The target is a winged helix-turn-helix transcriptional regulator from Cyanophyceae.

Target sequence: MQTSTQLARLEQMAERFRVLSEPTRLRILDVIGSEELNVQEICDRTGFKQANVSRHLRLLRDVKAIACRQSGHFHYYRVIDPLMLQCWQCNHNSCSRESSLSQH

Starting binder: MDDDDEDDEEERRRLRRRERRRLRRIYRIIKRFYKRLRRFMRRHGGENSPFFRRVKEAIRELLEEAEEIEEELERD

Predicted complex (target, then binder):
Amino acid sequence: MQTSTQLARLEQMAERFRVLSEPTRLRILDVIGSEELNVQEICDRTGFKQANVSRHLRLLRDVKAIACRQSGHFHYYRVIDPLMLQCWQCNHNSCSRESSLSQH
Amino acid sequence: MDDDDEDDEEERRRLRRRERRRLRRIYRIIKRFYKRLRRFMRRHGGENSPFFRRVKEAIRELLEEAEEIEEELERD
């Protein structure tokens, strides 16, 4: 029971890693960072065409690595991947000046 | 009686083989992601960022957990 539960958890994380391991998706996540960007801004920063960016944003959204918020006629994307959020929140919250969390 | 024992043991062996395959796939995916992440970070200059350091630590912890499960399955 514990082994089966541990395997299922690891499989879920592995699937997120599989989706995240594609270089184009990594680049998109990198340019978004801790900001909120619309598709055109992501295209401008990555140099990728809009159709390509949109396809990858859908895949990232499907695994809950990013979230979409509508503002006016534009959709804005931010990074929310639970594993990445844990690392991002740890970095952002603990990157508050003491940032001593860079140490164990 | 002997048939029941053999069926139970065969079932346990099938389950263990399935779990080993799942674990090997998990291990391969995580290791591949780590390699790709590291390559990406080197190309884009972020390899020392606190963010990617935390991701590397999370990956290390997951790989250690996978290794522990692998050892458990080998003993069974």

All structures and outcomes here are computed predictions, untested by experiment.

The first candidate is R22E, on the binder's first helix, where the arginine lies against target L7 and forms a salt bridge with target E11. Were the binder to take on R22E, the predicted result would be a loss of binding. The glutamate only grazes L7 and probably repels E11, which pairs with binder R25 instead.

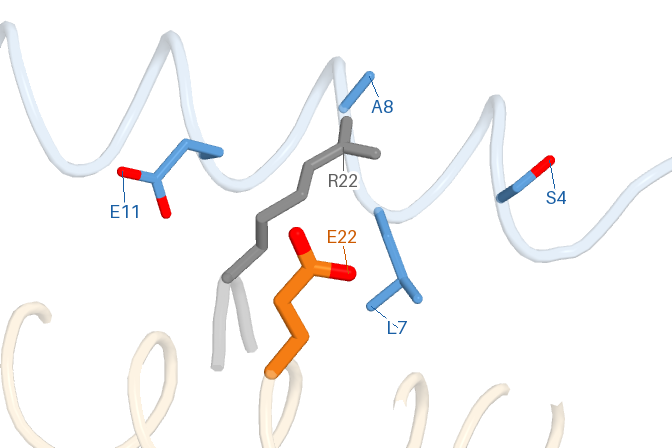
R22E near target L7 and E11, with the old side chain gray, the new one orange and target residues blue. Each close-up shows one of several predicted models, with close polar atoms joined by dashes; the text goes by what most predictions agree on, which may be fewer bonds.

Next come F40K and P50E. Binder F40 covers target L26, R27 and D30, while P50 brushes target N91. Due to these mutations, the modelled interaction is undermined. K40 meets only target P23, E50 reaches target C90, and binder F33 leaves target L20. Losing the ring's broad surface is a plausible cause.

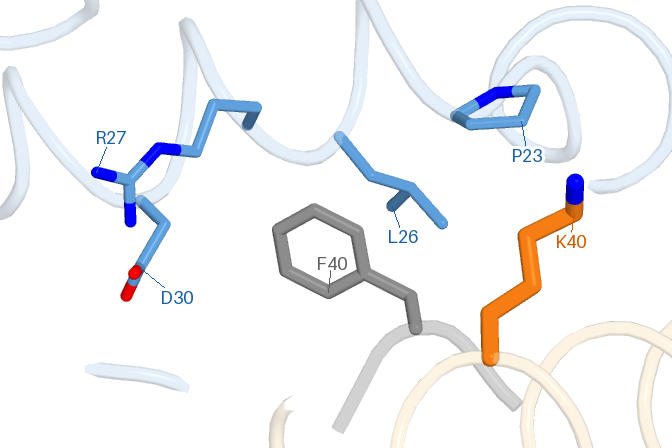
F40K near target P23, L26, R27 and D30.

F40E changes the same phenylalanine, alongside H44I, which replaces a histidine resting on target R27. With this variant on the binder, predicted affinity decreases relative to the running best. E40 keeps only target L26, I44 skims target D30, and binder R43 sits near the like-charged R27. Both charged replacements for F40 cover less of the target, though neither is tried alone.

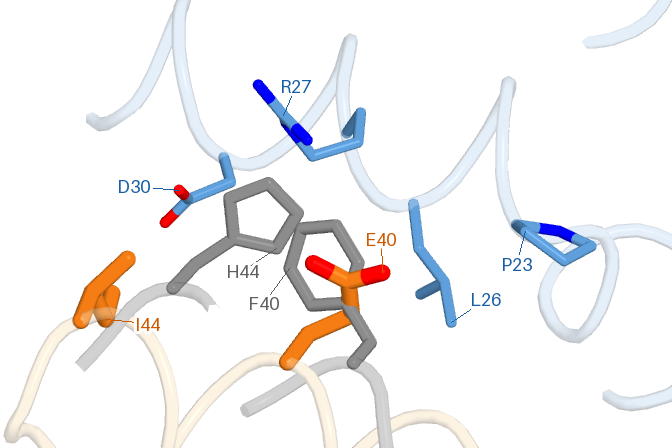
F40E and H44I near target L26, R27 and D30.

R22Y and P50F replace the bridge to target E11 and the faint contact with target N91. Relative to the running best, the pair seems to disfavor complex formation in the model. Neither ring finds a lasting partner, and tyrosine lacks the charge that presumably suits E11.

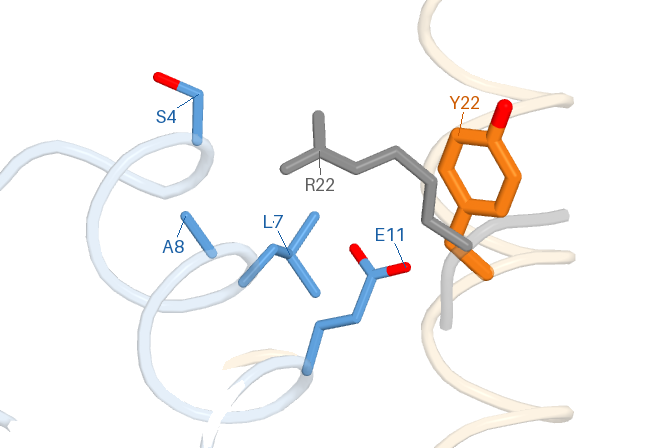
R22Y near target L7 and E11.

Now R22Y comes alone, again removing the arginine beside target L7 and E11. This variant, set against the target, gives a large loss in predicted affinity. No reliable binding arrangement emerges, which supports a role for the arginine. The contacts don't explain why the version with P50F suffers less.

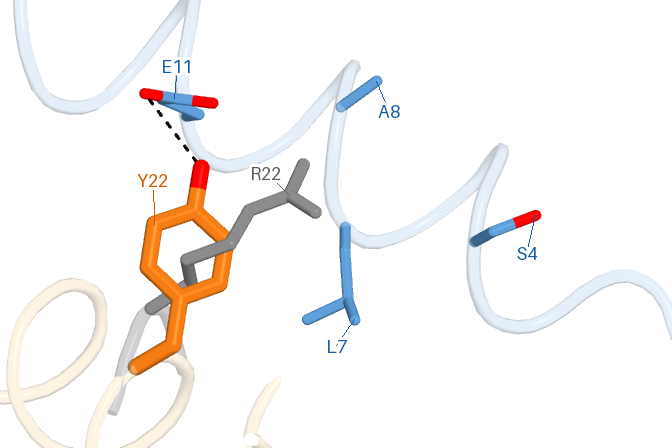
R22Y alone, near target L7 and E11.

L37E alters a first-helix leucine that just reaches target L26. Were the binder to take it on, the expected result would be weaker binding. E37 makes no persistent contact, the binder shifts, and its F40 trades target D30 for P23. A charge may sit poorly beside this hydrophobic patch.

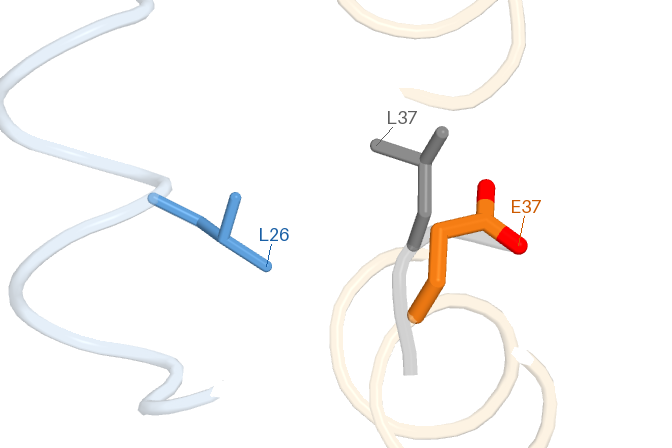
L37E near target L26.

E19L and I59K affect both helices, as binder E19 contacts target L7 and I59 contacts target F17. Due to the pair, the computed interaction is undermined. L19 keeps L7 and adds target S4, but K59 holds nothing steadily. Lost hydrophobic contact with F17 is the likelier culprit.

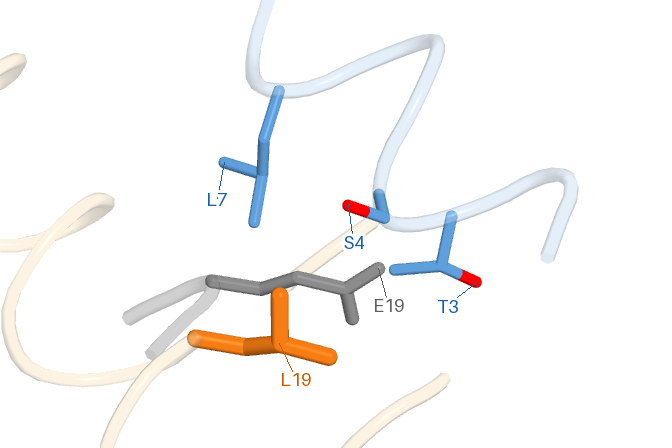
E19L near target T3, S4 and L7.

The next candidate combines I26V, F33W and L73F. Binder I26 sits on target L10, E11 and A14, F33 on F17, L20 and S21, and L73 grazes T3. With this variant, predicted affinity falls below the running best. V26 keeps its partners and F73 settles on T3, but W33 loses L20. The binder shifts, and its F40 leaves target R27 and D30, perhaps because tryptophan is too bulky here.

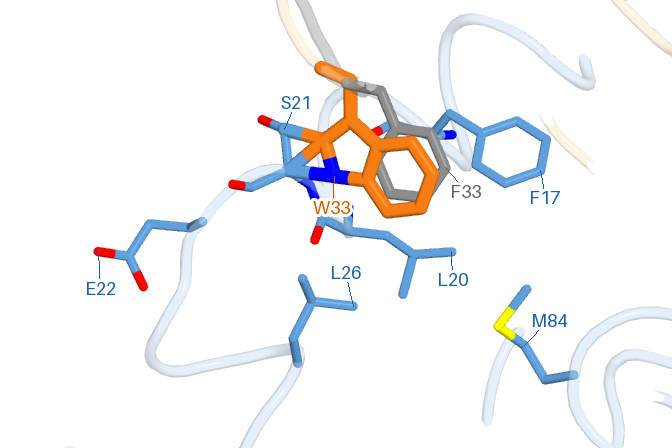
F33W near target F17, L20 and S21.

R54M, L62D and E65D all lie on the second helix. R54 contacts target C87 and C90, L62 contacts F17, and E65 touches L10 and forms a salt bridge with R9. Relative to the running best, the set seems to disfavor the modelled complex. M54 adds target Q86, but D62 exchanges F17 for target M13 and D65 loses the bridge. Aspartate is plausibly too polar at 62 and too short at 65.

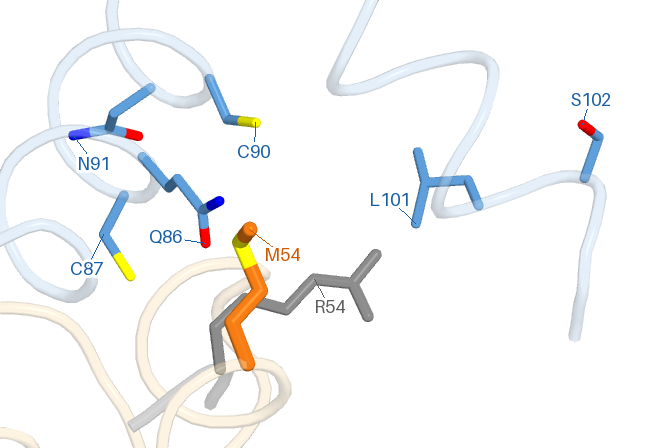
R54M near target Q86, C87 and C90.

I30F and R36T change first-helix residues that touch target F17 and S21, respectively. This variant, set against the target, gives a gain in predicted affinity. F30 spans target A14 and F17, T36 keeps S21, and binder I29 also reaches F17. Fuller hydrophobic packing is a likely reason, though neither mutation is isolated. Both carry forward into the new running best.

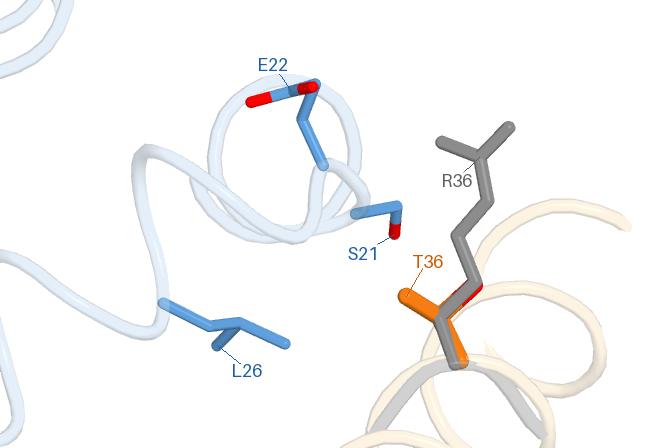
R36T near target S21, E22 and L26.

A66P replaces a second-helix alanine that lightly touches target L10. Were the binder to take it on, the predicted result would be a loss of binding. P66 has no stable contact and the binder moves, breaking the bridge from its E65 to target R9 and the contact from its I69 to target Q6. Proline lacks a backbone NH and probably distorts the helix.

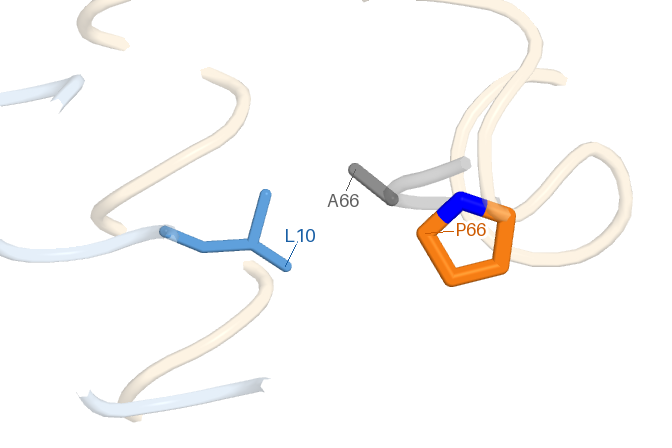
A66P near target L10.

L23D, T36S and I69T come together. Binder L23 rests on target L7, T36 on S21, and I69 on T3, Q6 and L7. Due to these mutations, the modelled interaction is severely undermined. The binder has no dependable placement, so the new contacts are unknown. Making two hydrophobic partners of L7 polar could explain it.

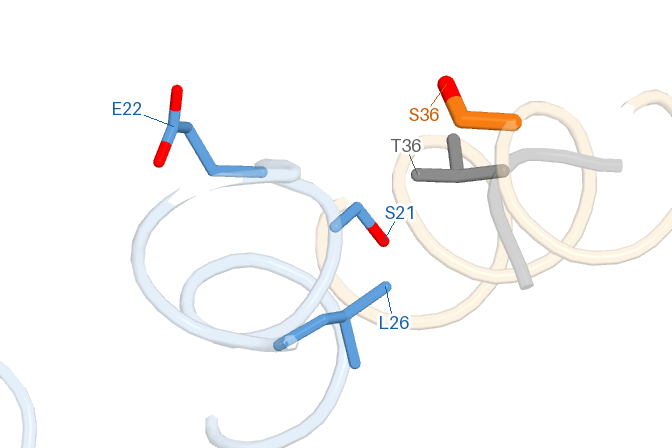
T36S near target S21, E22 and L26, with the variant superimposed on the earlier design's pose.

F30K swaps out the ring lying on target A14 and F17. With this variant on the binder, predicted affinity drops far below the running best. The lysine makes no sustained contact, suggesting that this nonpolar surface needs a hydrophobic partner.

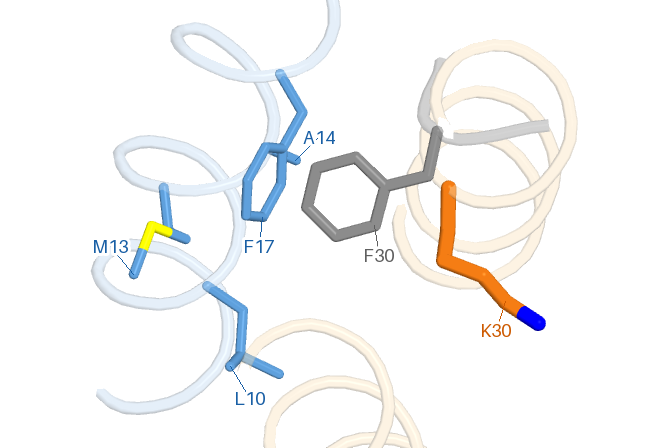
F30K near target L10, M13, A14 and F17.

F51Y adds a hydroxyl to a second-helix ring that contacts target M84 and W88. Relative to the running best, it seems to leave predicted complex formation about unaffected. Y51 lies on target Q86, C87 and C90 instead, while binder F33 picks up M84, so the exchanges may cancel. F51 stays.

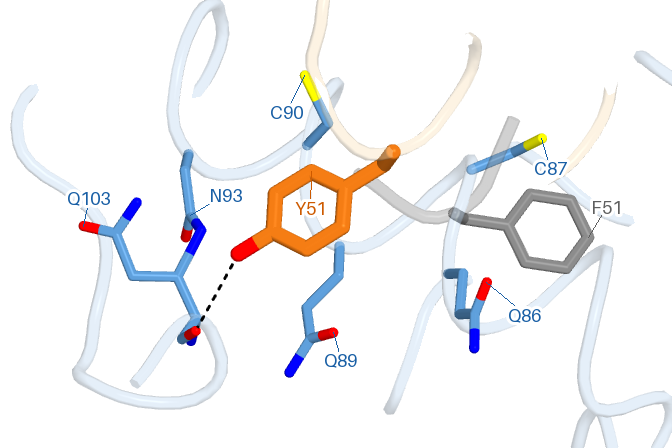
F51Y near target Q86, C87 and C90, with the old binder superimposed on the new pose.

T36A trims the threonine beside target S21. This variant, set against the target, shows essentially no change in predicted affinity. Alanine still touches S21, so the hydroxyl appears dispensable. T36 is retained.

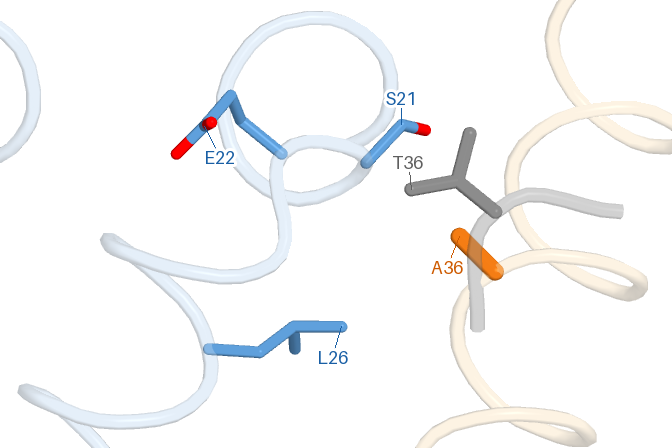
T36A near target S21, E22 and L26.

V55L lengthens a second-helix valine that has no consistent target contact. Were the binder to take it on, the expected result would be improved binding. L55 reaches target M84 and C87, binder R54 hydrogen bonds to the C87 backbone, and binder I59 regains target F17. The longer side chain likely fills a gap, outweighing contacts lost at binder R22, F40 and I69. V55L joins the running best.

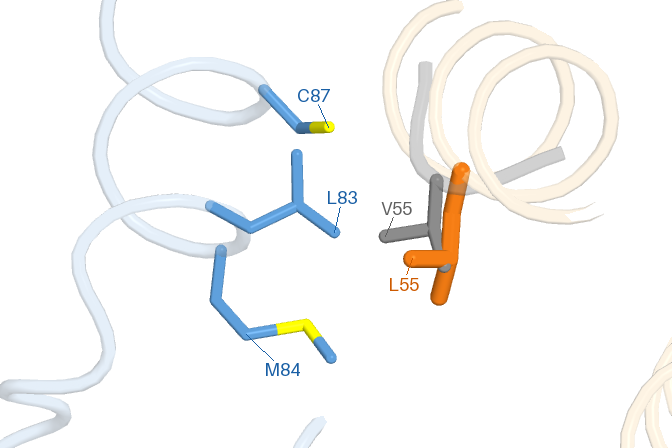
V55L near target L83, M84 and C87.

L37I, P50G and F52W follow. Binder L37 brushes target L26, P50 brushes N91, and F52 lies against D30. Due to these mutations, the modelled interaction is reinforced. I37 still only skims L26 and G50 has no steady partner, but W52 covers L26 and D30 and hydrogen bonds to D30. Binder N48 also bonds to that residue's side chain and backbone, and binder F40 returns to it. Tryptophan's broad ring and NH donor plausibly suit this spot, though the credit can't be separated. All three are kept.

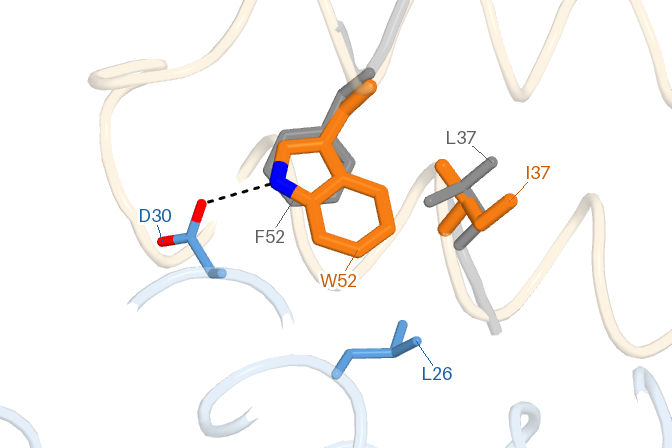
F52W and L37I near target L26 and D30.

The best design overall carries I30F, R36T, L37I, P50G, F52W and V55L, and is predicted to bind far better than the start.

Final binder: MDDDDEDDEEERRRLRRRERRRLRRIYRIFKRFYKTIRRFMRRHGGENSGFWRRLKEAIRELLEEAEEIEEELERD

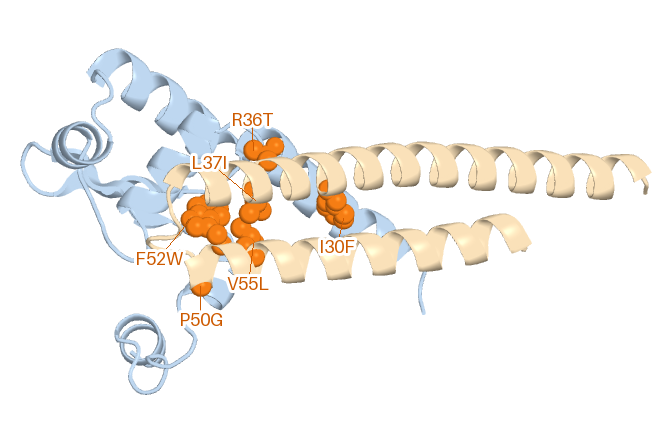
The final complex, with the target pale blue, the binder pale orange and the side chains that differ from the start as orange spheres.

For this target, the predictions favor a hydrophobic core of binder I26, I29, F30, F33, I59 and L62 over target L10, M13, A14, F17 and L20, with the clearest evidence at position 30. Binder L23 covers target L7, and leucine suits 55 better than valine, beside target L83, M84 and C87. Around target L26 and D30, the favored design has aromatics at 40 and 52 and hydrogen bonds from N48 and W52. Salt bridges run from binder R22 to target E11 and from binder E65 to target R9. Position 36 tolerates threonine or alanine, and 51 phenylalanine or tyrosine.

The predictions argue against charge at 30 or 37, glutamate or tyrosine at 22, and proline at 66. Charge at 23, 40, 59 or 62 and tryptophan at 33 also look unfavorable, though these appear only alongside other mutations.